# Editing a nanobody against a Nitrospirota thioesterase domain

A lysine sits in the middle of this binding site, a long, positively charged side chain on a face built mostly of β-strands. Around it lie valines and aromatic rings, with a pair of glutamates toward one end and a loop leucine toward the other. The target is a thioesterase domain-containing protein from a Nitrospirota bacterium.

Target sequence: MKFASASGRWLIEDYNGGPEGLMRSLTQKVVDELPQDALGHVKGFAEFDGGEVYVSSTLIPVEINLSTKGKFKGGAITANMVLVFAELTADIMEQALELGKQKVETGFNCRFIKERKR

Starting nanobody: DVQLVESGGGLVQAGGSLGLSCAASGTIGDVIVTGWYRQAPGKQREMVATSLMGRNTKYADSAKGRFTISRDNAKNTVYLQMNSLKPEDTAVYYCNYLTISERAELSSYWGQGTQVTVSS

Modelled complex:
């Protein structure tokens, strides 16, 4: 049995909240799409003009921790998220990322633009 | 720069024991998965043991009951205790760290390998 990972990177436009709220919502929506008892780690990072947001979470129990540097004054936000879990396939985690992203887009009327990995 | 330094390999008689260690140097981010892999001559590298956050531990069938993976978080060191060694365990053993940086970037690091030779 293997550990698997998945990641996503996006430019987020038209989000009417702050980057901390964005990353909290994205993390929660992604975690909601994973099996309830999954053992693993979610880590996220957002960058905006003037600062950064760091987020991490587990699932047993779900505990989302955020730290913000700087002050958001509007504009686009770039976000990364990485999932590493036991007993899950990469396909399941990629689906959780995609569904979580879509729920944030719908719930906040914003747009996630996929960025290419470097 | 990050380096993994493996130690503890060597020559041992069948039935004996060896303890391998793998220390990480440098700034490596959060270590999420640690693992030991081995490669015998003419064979593909195979998983021996993996551990997620020191909790979800998996072993290859050939290692179950004989090998134990463990970790000292304070020293950024992972261990493989190998008991009841058999000639079939002869291989180069590699440690692997899967890490996530503060910026949510995934990285995988491998050691240079340490030879384990089990004589009959």
């Amino acid at each position: 049995m293997k550990f698997a990972s998945a990641s996503g990177r996006w430019l987020i436009e038209d989000y009417n909240g702050g980057p901390e709220g964005l990353m909290r919502s994205l993390t929660q929506k992604v975690v909601d799409e994973l099996p309830q008892d999954a053992l693993g780690h979610v880590k996220g990072f957002a960058e905006f003009d003037g600062g950064e947001v760091y987020v991490s979470s587990t699932l047993i129990p779900v505990e989302i921790n955020l730290s913000t540097k700087g002050k958001f004054k509007g504009g686009a936000i770039t976000a990364n998220m990485v999932l590493v879990f036991a007993e899950l396939t990469a396909d399941i985690m990629e689906q959780a990322l995609e569904l979580g992203k879509q729920k944030v887009e719908t719930g906040f009327n914003c747009r996630f633009i996929k960025e290419r990995k470097r | 720069d990050v380096q993994l330094v493996e130690s503890g390999g060597g020559l041992v008689q069948a039935g004996g024991s060896l303890g391998l260690s793998c220390a990480a140097s440098g700034t490596i981010g959060d270590v999420i998965v640690t693992g030991w892999y081995r490669q015998a001559p003419g064979k593909q590298r195979e998983m021996v043991a993996t551990s997620l956050m020191g909790r979800n531990t998996k072993y290859a069938d050939s290692a179950k009951g004989r090998f134990t993976i463990s970790r000292d978080n304070a020293k950024n060191t992972v261990y493989l205790q190998m008991n009841s060694l058999k000639p079939e365990d002869t291989a180069v053993y590699y440690c692997n760290y899967l890490t996530i940086s503060e910026r949510a970037e995934l990285s995988s690091y491998w050691g240079q390998g340490t030879q384990v030779t089990v004589s009959s």

All structures and effects on binding here are a computational model's informed guesses, and none has been measured. Numbering runs sequentially along each chain, without an antibody scheme.

At the start, the binder's CDR1 loop pairs Asp30 with that lysine, target Lys43. CDR2 lies against target Phe3, Leu39 and Ala86, while CDR3 stretches from target Val82 and Val84 to Glu47 and Glu52. Each design is made from the template, meaning the best design so far, and compared with it.

## 1. Aspartate 30 to glycine

The predicted effect of changing aspartate 30 to glycine in CDR1 is neutral. The salt bridge to target Lys43 disappears, and binder Ile32 loses touch with target Val84. Surface salt bridges often contribute little because water solvates both charges well, which may be the case here. The template stays.

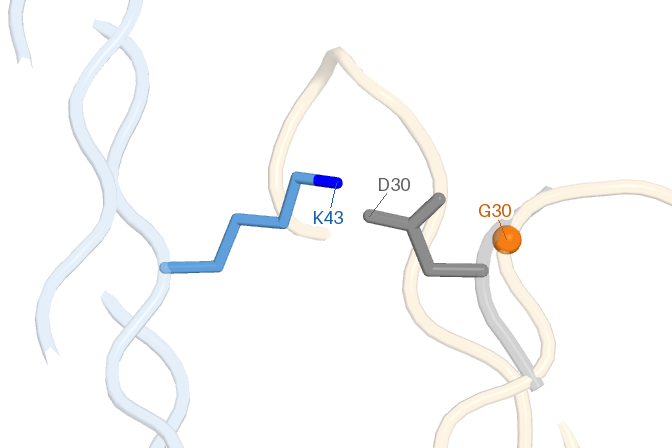
Aspartate 30 to glycine beside target Lys43, with the old side chain gray, the new residue orange and target residues blue. Dashes in these pictures mark polar contacts in a single prediction; only those that persist from model to model count as bonds in the text.

## 2. Glutamate 102 to isoleucine, arginine 103 to asparagine

After changing glutamate 102 to isoleucine and arginine 103 to asparagine in CDR3, modelled binding deteriorates. In the template, Glu102 rests on target Tyr54, while Arg103 lies against target Phe45, forms salt bridges with Glu47 and Glu52, and makes a backbone hydrogen bond to Asn80. Their replacements only graze target Phe45 and Arg118, and the binder shifts position.

A new salt bridge from binder Arg55 to target Glu63 does not compensate. Losing the arginine is a plausible cause, but the edits are not separated here. Neither is kept.

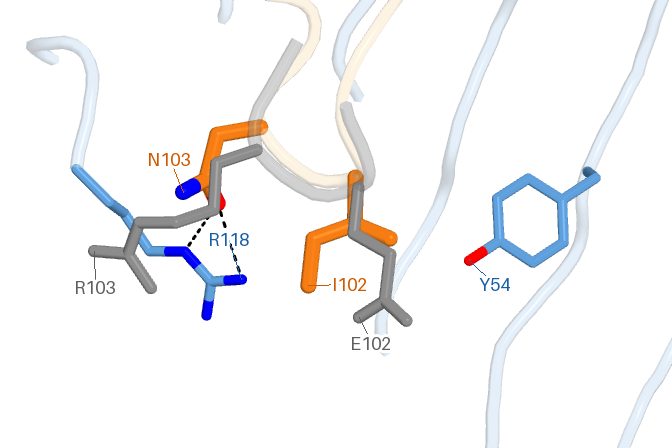
Arginine 103 to asparagine and glutamate 102 to isoleucine with target Tyr54 and Arg118, the old binder overlaid on the new pose.

## 3. Isoleucine 100 to leucine

Introduced into CDR3, isoleucine 100 to leucine is predicted to impair binding. Ile100 fits against target Lys43, Val82 and Val84, whereas leucine misses Val84. The side chains are equal in size but branch at different carbons, so shape probably matters here. Binder Met53 picks up target His41, but the template remains ahead.

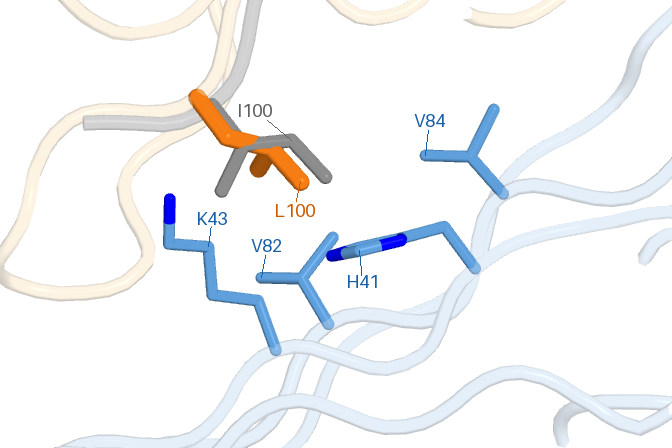
Isoleucine 100 to leucine among target His41, Lys43, Val82 and Val84.

## 4. Alanine 104 to threonine

Alanine 104 to threonine in CDR3: a predicted wash. Threonine keeps alanine's contacts with target Lys43 and Gly44 and trades Asn80 for Phe45 and Val82. Among other adjustments, binder Arg103 loses its backbone hydrogen bond to target Asn80. The gains and losses from this modest enlargement seem to cancel, and alanine stays.

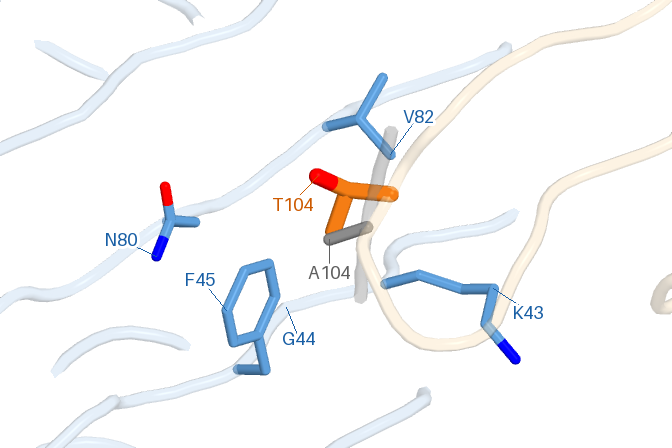
Alanine 104 to threonine with target Lys43, Gly44, Phe45, Asn80 and Val82.

## 5. Lysine 58 to tryptophan

The computed effect of lysine 58 to tryptophan in CDR2 is favorable. Lysine touches only target Met1, while tryptophan also reaches Phe3 and Leu39. Nearby, binder Leu52 gains target Gly40 and binder Met53 gains target His41. The broad indole ring probably covers this nonpolar patch better than a flexible, charged chain. This becomes the template.

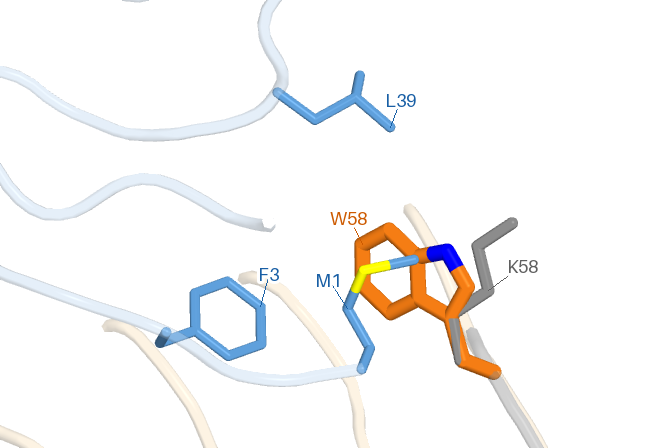
Lysine 58 to tryptophan with target Met1, Phe3 and Leu39, the old binder overlaid on the new pose.

## 6. Valine 33 to isoleucine, tryptophan 58 to lysine

With valine 33 changed to isoleucine in CDR1 and tryptophan 58 to lysine in CDR2, predicted binding weakens. Position 33 touches target Phe3 either way, but Lys58 gives up target Phe3 and Leu39, keeping only Met1. Undoing the previous gain could explain the result, leaving isoleucine's own effect unknown. The template keeps Val33 and Trp58.

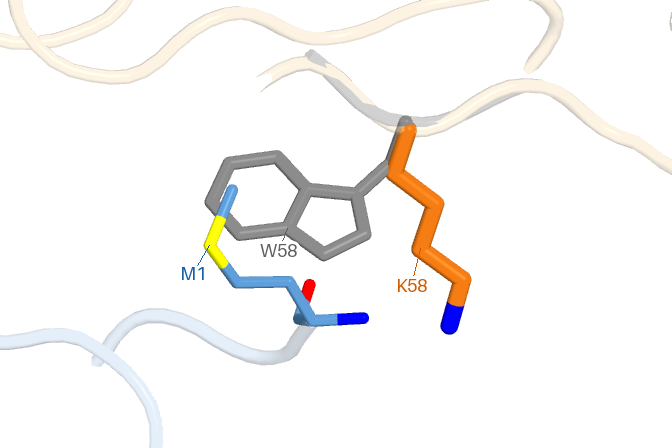
Tryptophan 58 to lysine near target Met1, the old binder overlaid on the new pose.

## 7. Serine 101 to arginine, glutamate 105 to leucine

Introduced together into CDR3, serine 101 to arginine and glutamate 105 to leucine are predicted to impair binding severely. Ser101 brushes target Lys43, but arginine finds no lasting partner. Position 105 remains marginal, near target Asn80. Binder Glu102 comes off target Tyr54 and binder Ala104 off target Asn80, suggesting a disturbed loop. Both edits are dropped.

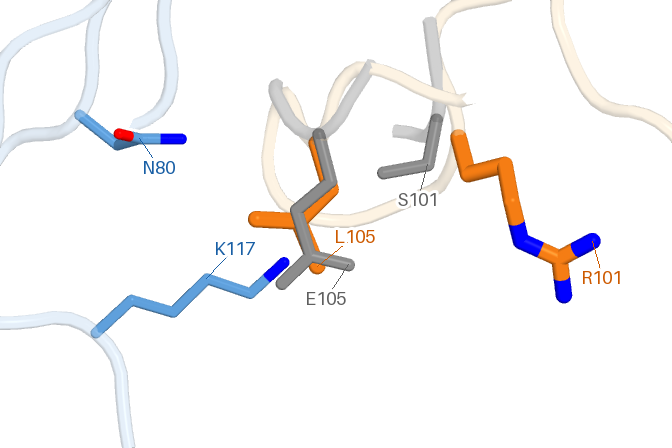
Glutamate 105 to leucine and serine 101 to arginine with target Asn80 and Lys117.

## 8. Asparagine 56 to methionine

Asparagine 56 to methionine in CDR2: no real change expected in binding. Both side chains lean on target Leu39, and binder Leu52 slips off target Gly40. Methionine is more hydrophobic, but its flexible chain apparently gains nothing overall against that leucine. The template is unchanged.

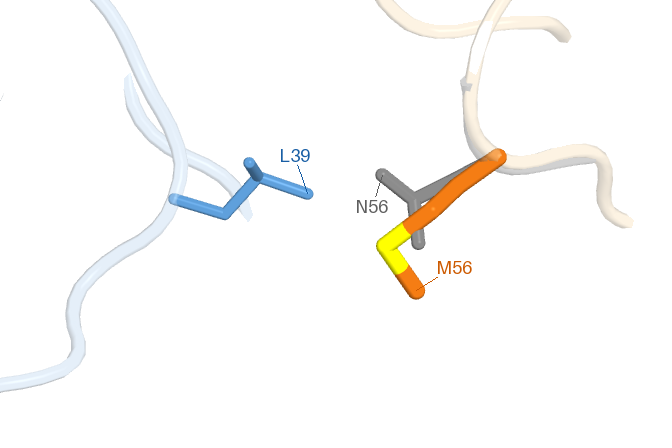
Asparagine 56 to methionine beside target Leu39, the old binder overlaid on the new pose.

## 9. Serine 101 to arginine

The predicted effect of serine 101 to arginine alone is strongly detrimental. Again the light touch on target Lys43 goes, and the neighboring CDR3 residues Glu102 and Ala104 lose their packing against target Tyr54 and Asn80. This edit is therefore enough to produce a loss like that in design 7. Serine may be helping to hold the loop's shape, and it stays.

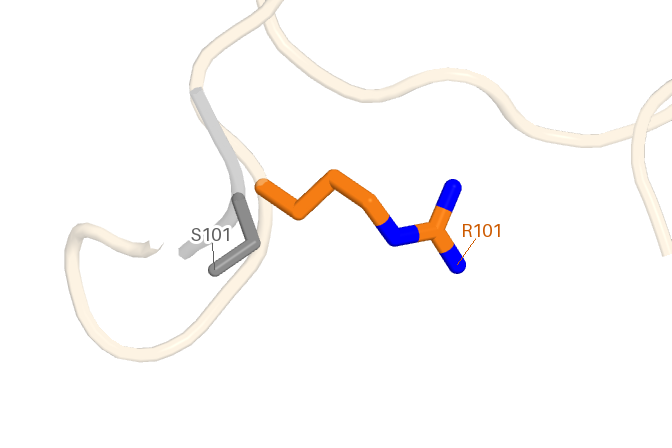
Serine 101 to arginine, with no target residue near enough to be drawn.

## 10. Aspartate 30 to glutamate, isoleucine 32 to leucine

After changing aspartate 30 to glutamate and isoleucine 32 to leucine in CDR1, modelled binding deteriorates sharply. Glu30 preserves the salt bridge to target Lys43, while Leu32 keeps target Val84 but loses His41. CDR3 also loses packing against target Tyr54 and Asn80. These conservative edits seem to unsettle another loop, though neither can be blamed individually. Both are discarded.

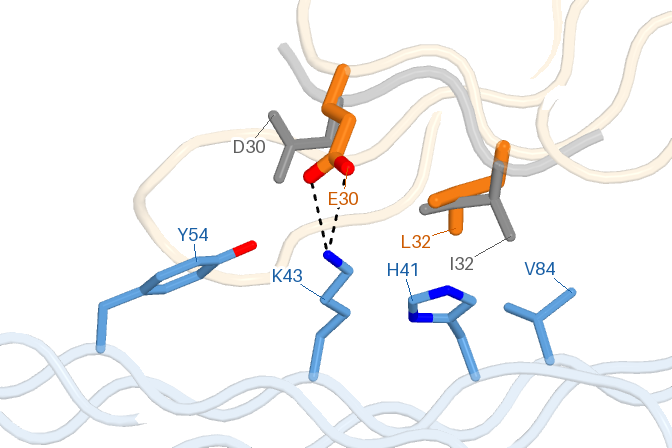
Isoleucine 32 to leucine and aspartate 30 to glutamate with target His41, Lys43, Tyr54 and Val84.

## 11. Leucine 52 to phenylalanine, glutamate 105 to alanine

Introduced together, leucine 52 to phenylalanine in CDR2 and glutamate 105 to alanine in CDR3 leave predicted binding about the same. The ring meets target Phe3, Leu39 and Gly40, just as leucine does. Alanine gives up only glancing contacts with target Asn80 and Val82. Little changes at the interface, and the template stands.

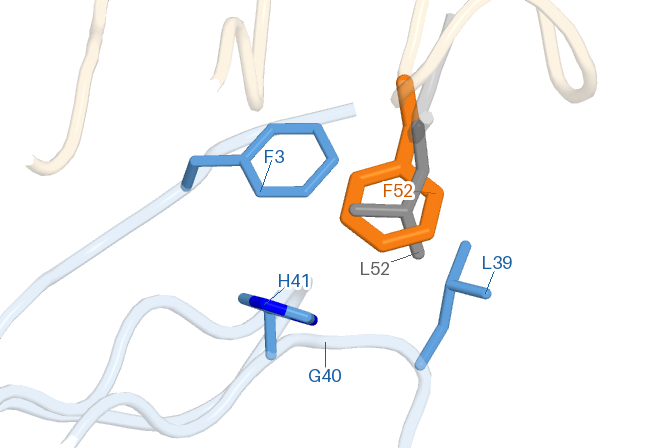
Leucine 52 to phenylalanine with target Phe3, Leu39, Gly40 and His41.

## 12. Leucine 52 to phenylalanine, methionine 53 to leucine

Leucine 52 to phenylalanine with methionine 53 to leucine, both in CDR2: a predicted improvement. This time Phe52 extends beyond target Phe3, Leu39 and Gly40 to Val84, Phe85 and Ala86. Position 53 moves from target His41 to Leu39 and Gly40. Binder Arg55 gains target Leu39, and binder Leu98 meets target Phe3 as Trp58 leaves it.

Leu53 may let the ring settle further across the hydrophobic surface, but neither edit is tested alone, so the credit belongs to the pair. This is the new template.

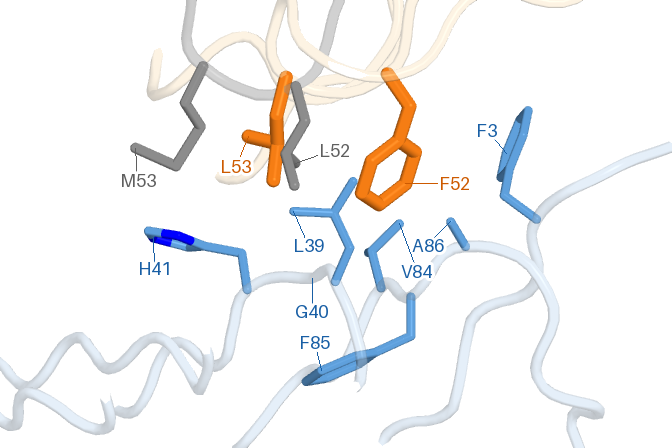
Leucine 52 to phenylalanine and methionine 53 to leucine with target Phe3, Leu39 to His41, and Val84 to Ala86.

## 13. Glutamate 102 to valine

The modelled effect of glutamate 102 to valine in CDR3 is detrimental. Valine still touches target Tyr54, although binder Phe52 withdraws from target Val84, Phe85 and Ala86. The local contacts do not explain the loss. Glutamate's length, or its negative charge near target Lys43, may help. The template keeps it.

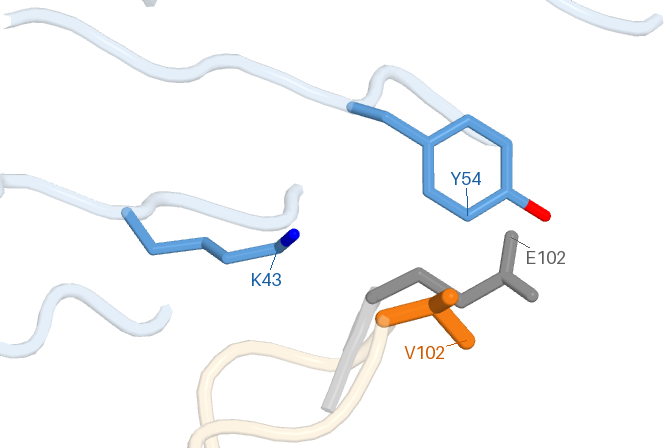
Glutamate 102 to valine near target Lys43 and Tyr54.

## 14. Phenylalanine 52 to glutamate

Once phenylalanine 52 in CDR2 becomes glutamate, predicted binding falls steeply. The binder can no longer be placed reliably, so there are no new contacts to interpret. The ring normally covers nonpolar surface around target Phe3, Leu39 and Val84, where burying a carboxylate would probably be costly. Phe52 stays.

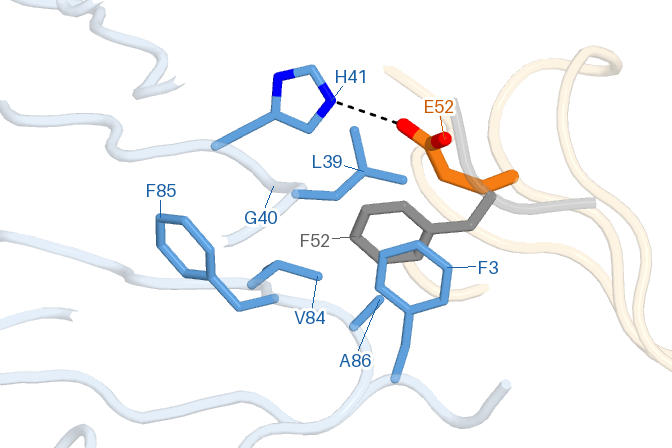
Phenylalanine 52 to glutamate with target Phe3, Leu39 to His41, and Val84 to Ala86.

## 15. Leucine 106 to valine

Introduced into CDR3, leucine 106 to valine has essentially no effect on computed binding. The side chain trades target Val82 for Ser5. Binder Phe52 leaves target Val84 through Ala86, while binder Trp58 gains target Met1 and Phe3. The same exchange appears in design 13, so it probably does not explain that loss by itself. The template keeps Leu106.

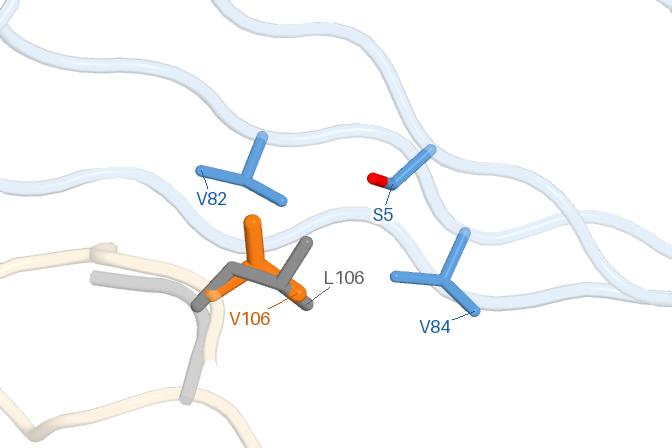
Leucine 106 to valine with target Ser5, Val82 and Val84.

## 16. Asparagine 56 to leucine

Asparagine 56 to leucine in CDR2: an expected gain in binding. Both residues touch target Leu39 and no other contact changes, so the contacts alone offer no explanation. Since methionine is neutral here, leucine's compact, branched shape may be what counts, although the surrounding loop has also changed since design 8. Leu56 joins the template.

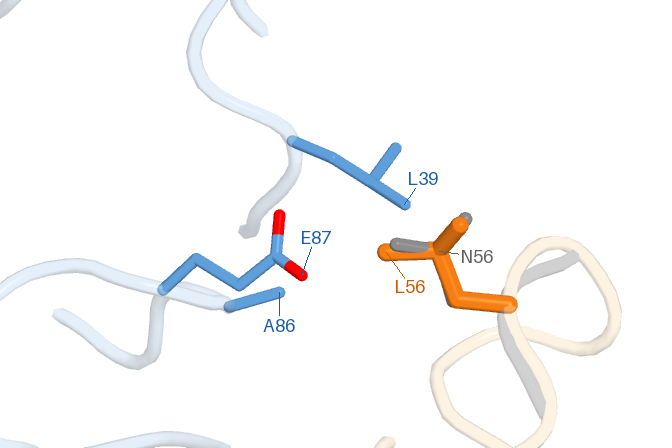
Asparagine 56 to leucine with target Leu39, Ala86 and Glu87.

## 17. Leucine 53 to serine

The predicted effect of leucine 53 to serine in CDR2 is neutral. Packing against target Leu39 and Gly40 gives way to a hydrogen bond with target His41, apparently an even trade. This suggests that Leu53's own packing is not essential to the gain in design 12. The template retains leucine.

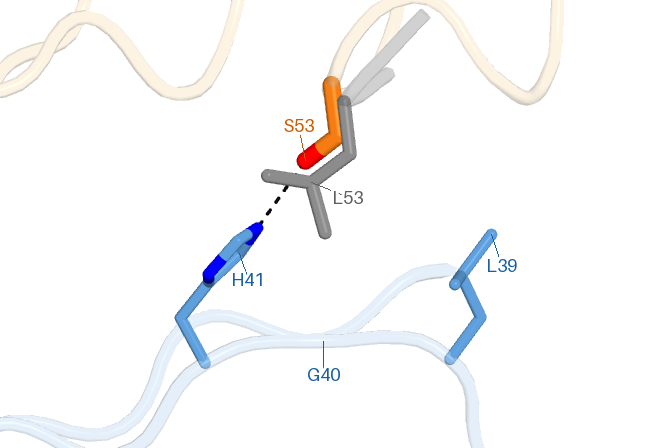
Leucine 53 to serine with target Leu39, Gly40 and His41.

## 18. Alanine 104 to histidine

After changing alanine 104 to histidine in CDR3, modelled binding deteriorates greatly. Histidine keeps target Lys43, Gly44 and the backbone hydrogen bond to Asn80, but exchanges packing against Asn80 for Phe45 and Tyr54. Binder Phe52 also loses target Val84 through Ala86. Given that threonine is tolerated, the ring probably exceeds the room available, even though it reaches new neighbors. Alanine stays.

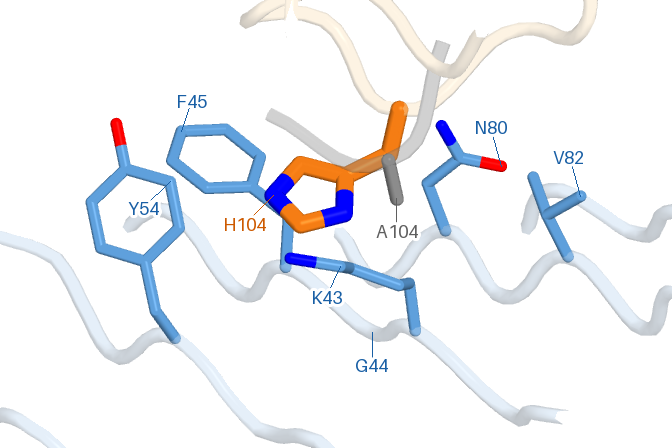
Alanine 104 to histidine with target Lys43, Gly44, Phe45, Tyr54, Asn80 and Val82.

## The best design and what the target wants

Design 16 is the best overall and is predicted to bind far better than the starting nanobody. Its edits all lie in CDR2: leucine 52 to phenylalanine, methionine 53 to leucine, asparagine 56 to leucine and lysine 58 to tryptophan. In its confidently modelled interface, binder Trp58 now rests against target Lys2 and Ala86.

Final sequence: DVQLVESGGGLVQAGGSLGLSCAASGTIGDVIVTGWYRQAPGKQREMVATSFLGRLTWYADSAKGRFTISRDNAKNTVYLQMNSLKPEDTAVYYCNYLTISERAELSSYWGQGTQVTVSS

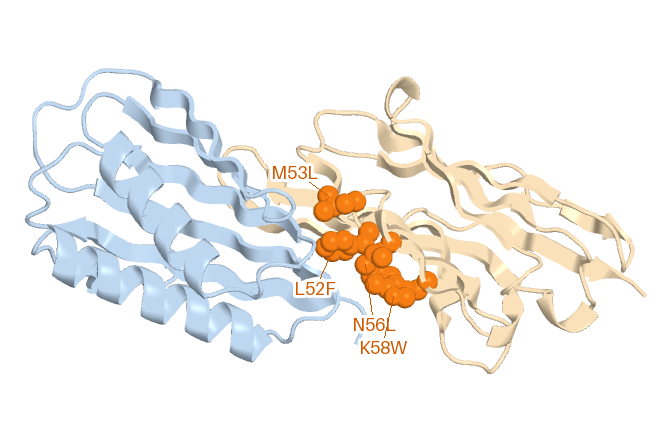
The whole final complex, with the target pale blue, the binder pale orange and the side chains that differ from the start as orange spheres.

The predictions favor a hydrophobic CDR2 over target Phe3, Leu39 and Ala86, with phenylalanine at binder position 52, leucine or serine beside it at 53, leucine at 56 and tryptophan at 58. Across the strands, they favor the original CDR3: Ile100 on the target's valines, Ser101 within the loop, Glu102 against target Tyr54, a small residue at 104, and probably Arg103 facing the target's glutamates. Binder positions 30, 105 and 106 appear more forgiving.

The predictions argue against a negative charge at binder position 52, arginine at 101, histidine at 104 and valine at 102. They also discourage treating leucine as a free substitute for isoleucine, at position 100 and possibly at 32, where the target seems to want a particular shape as well as a nonpolar side chain.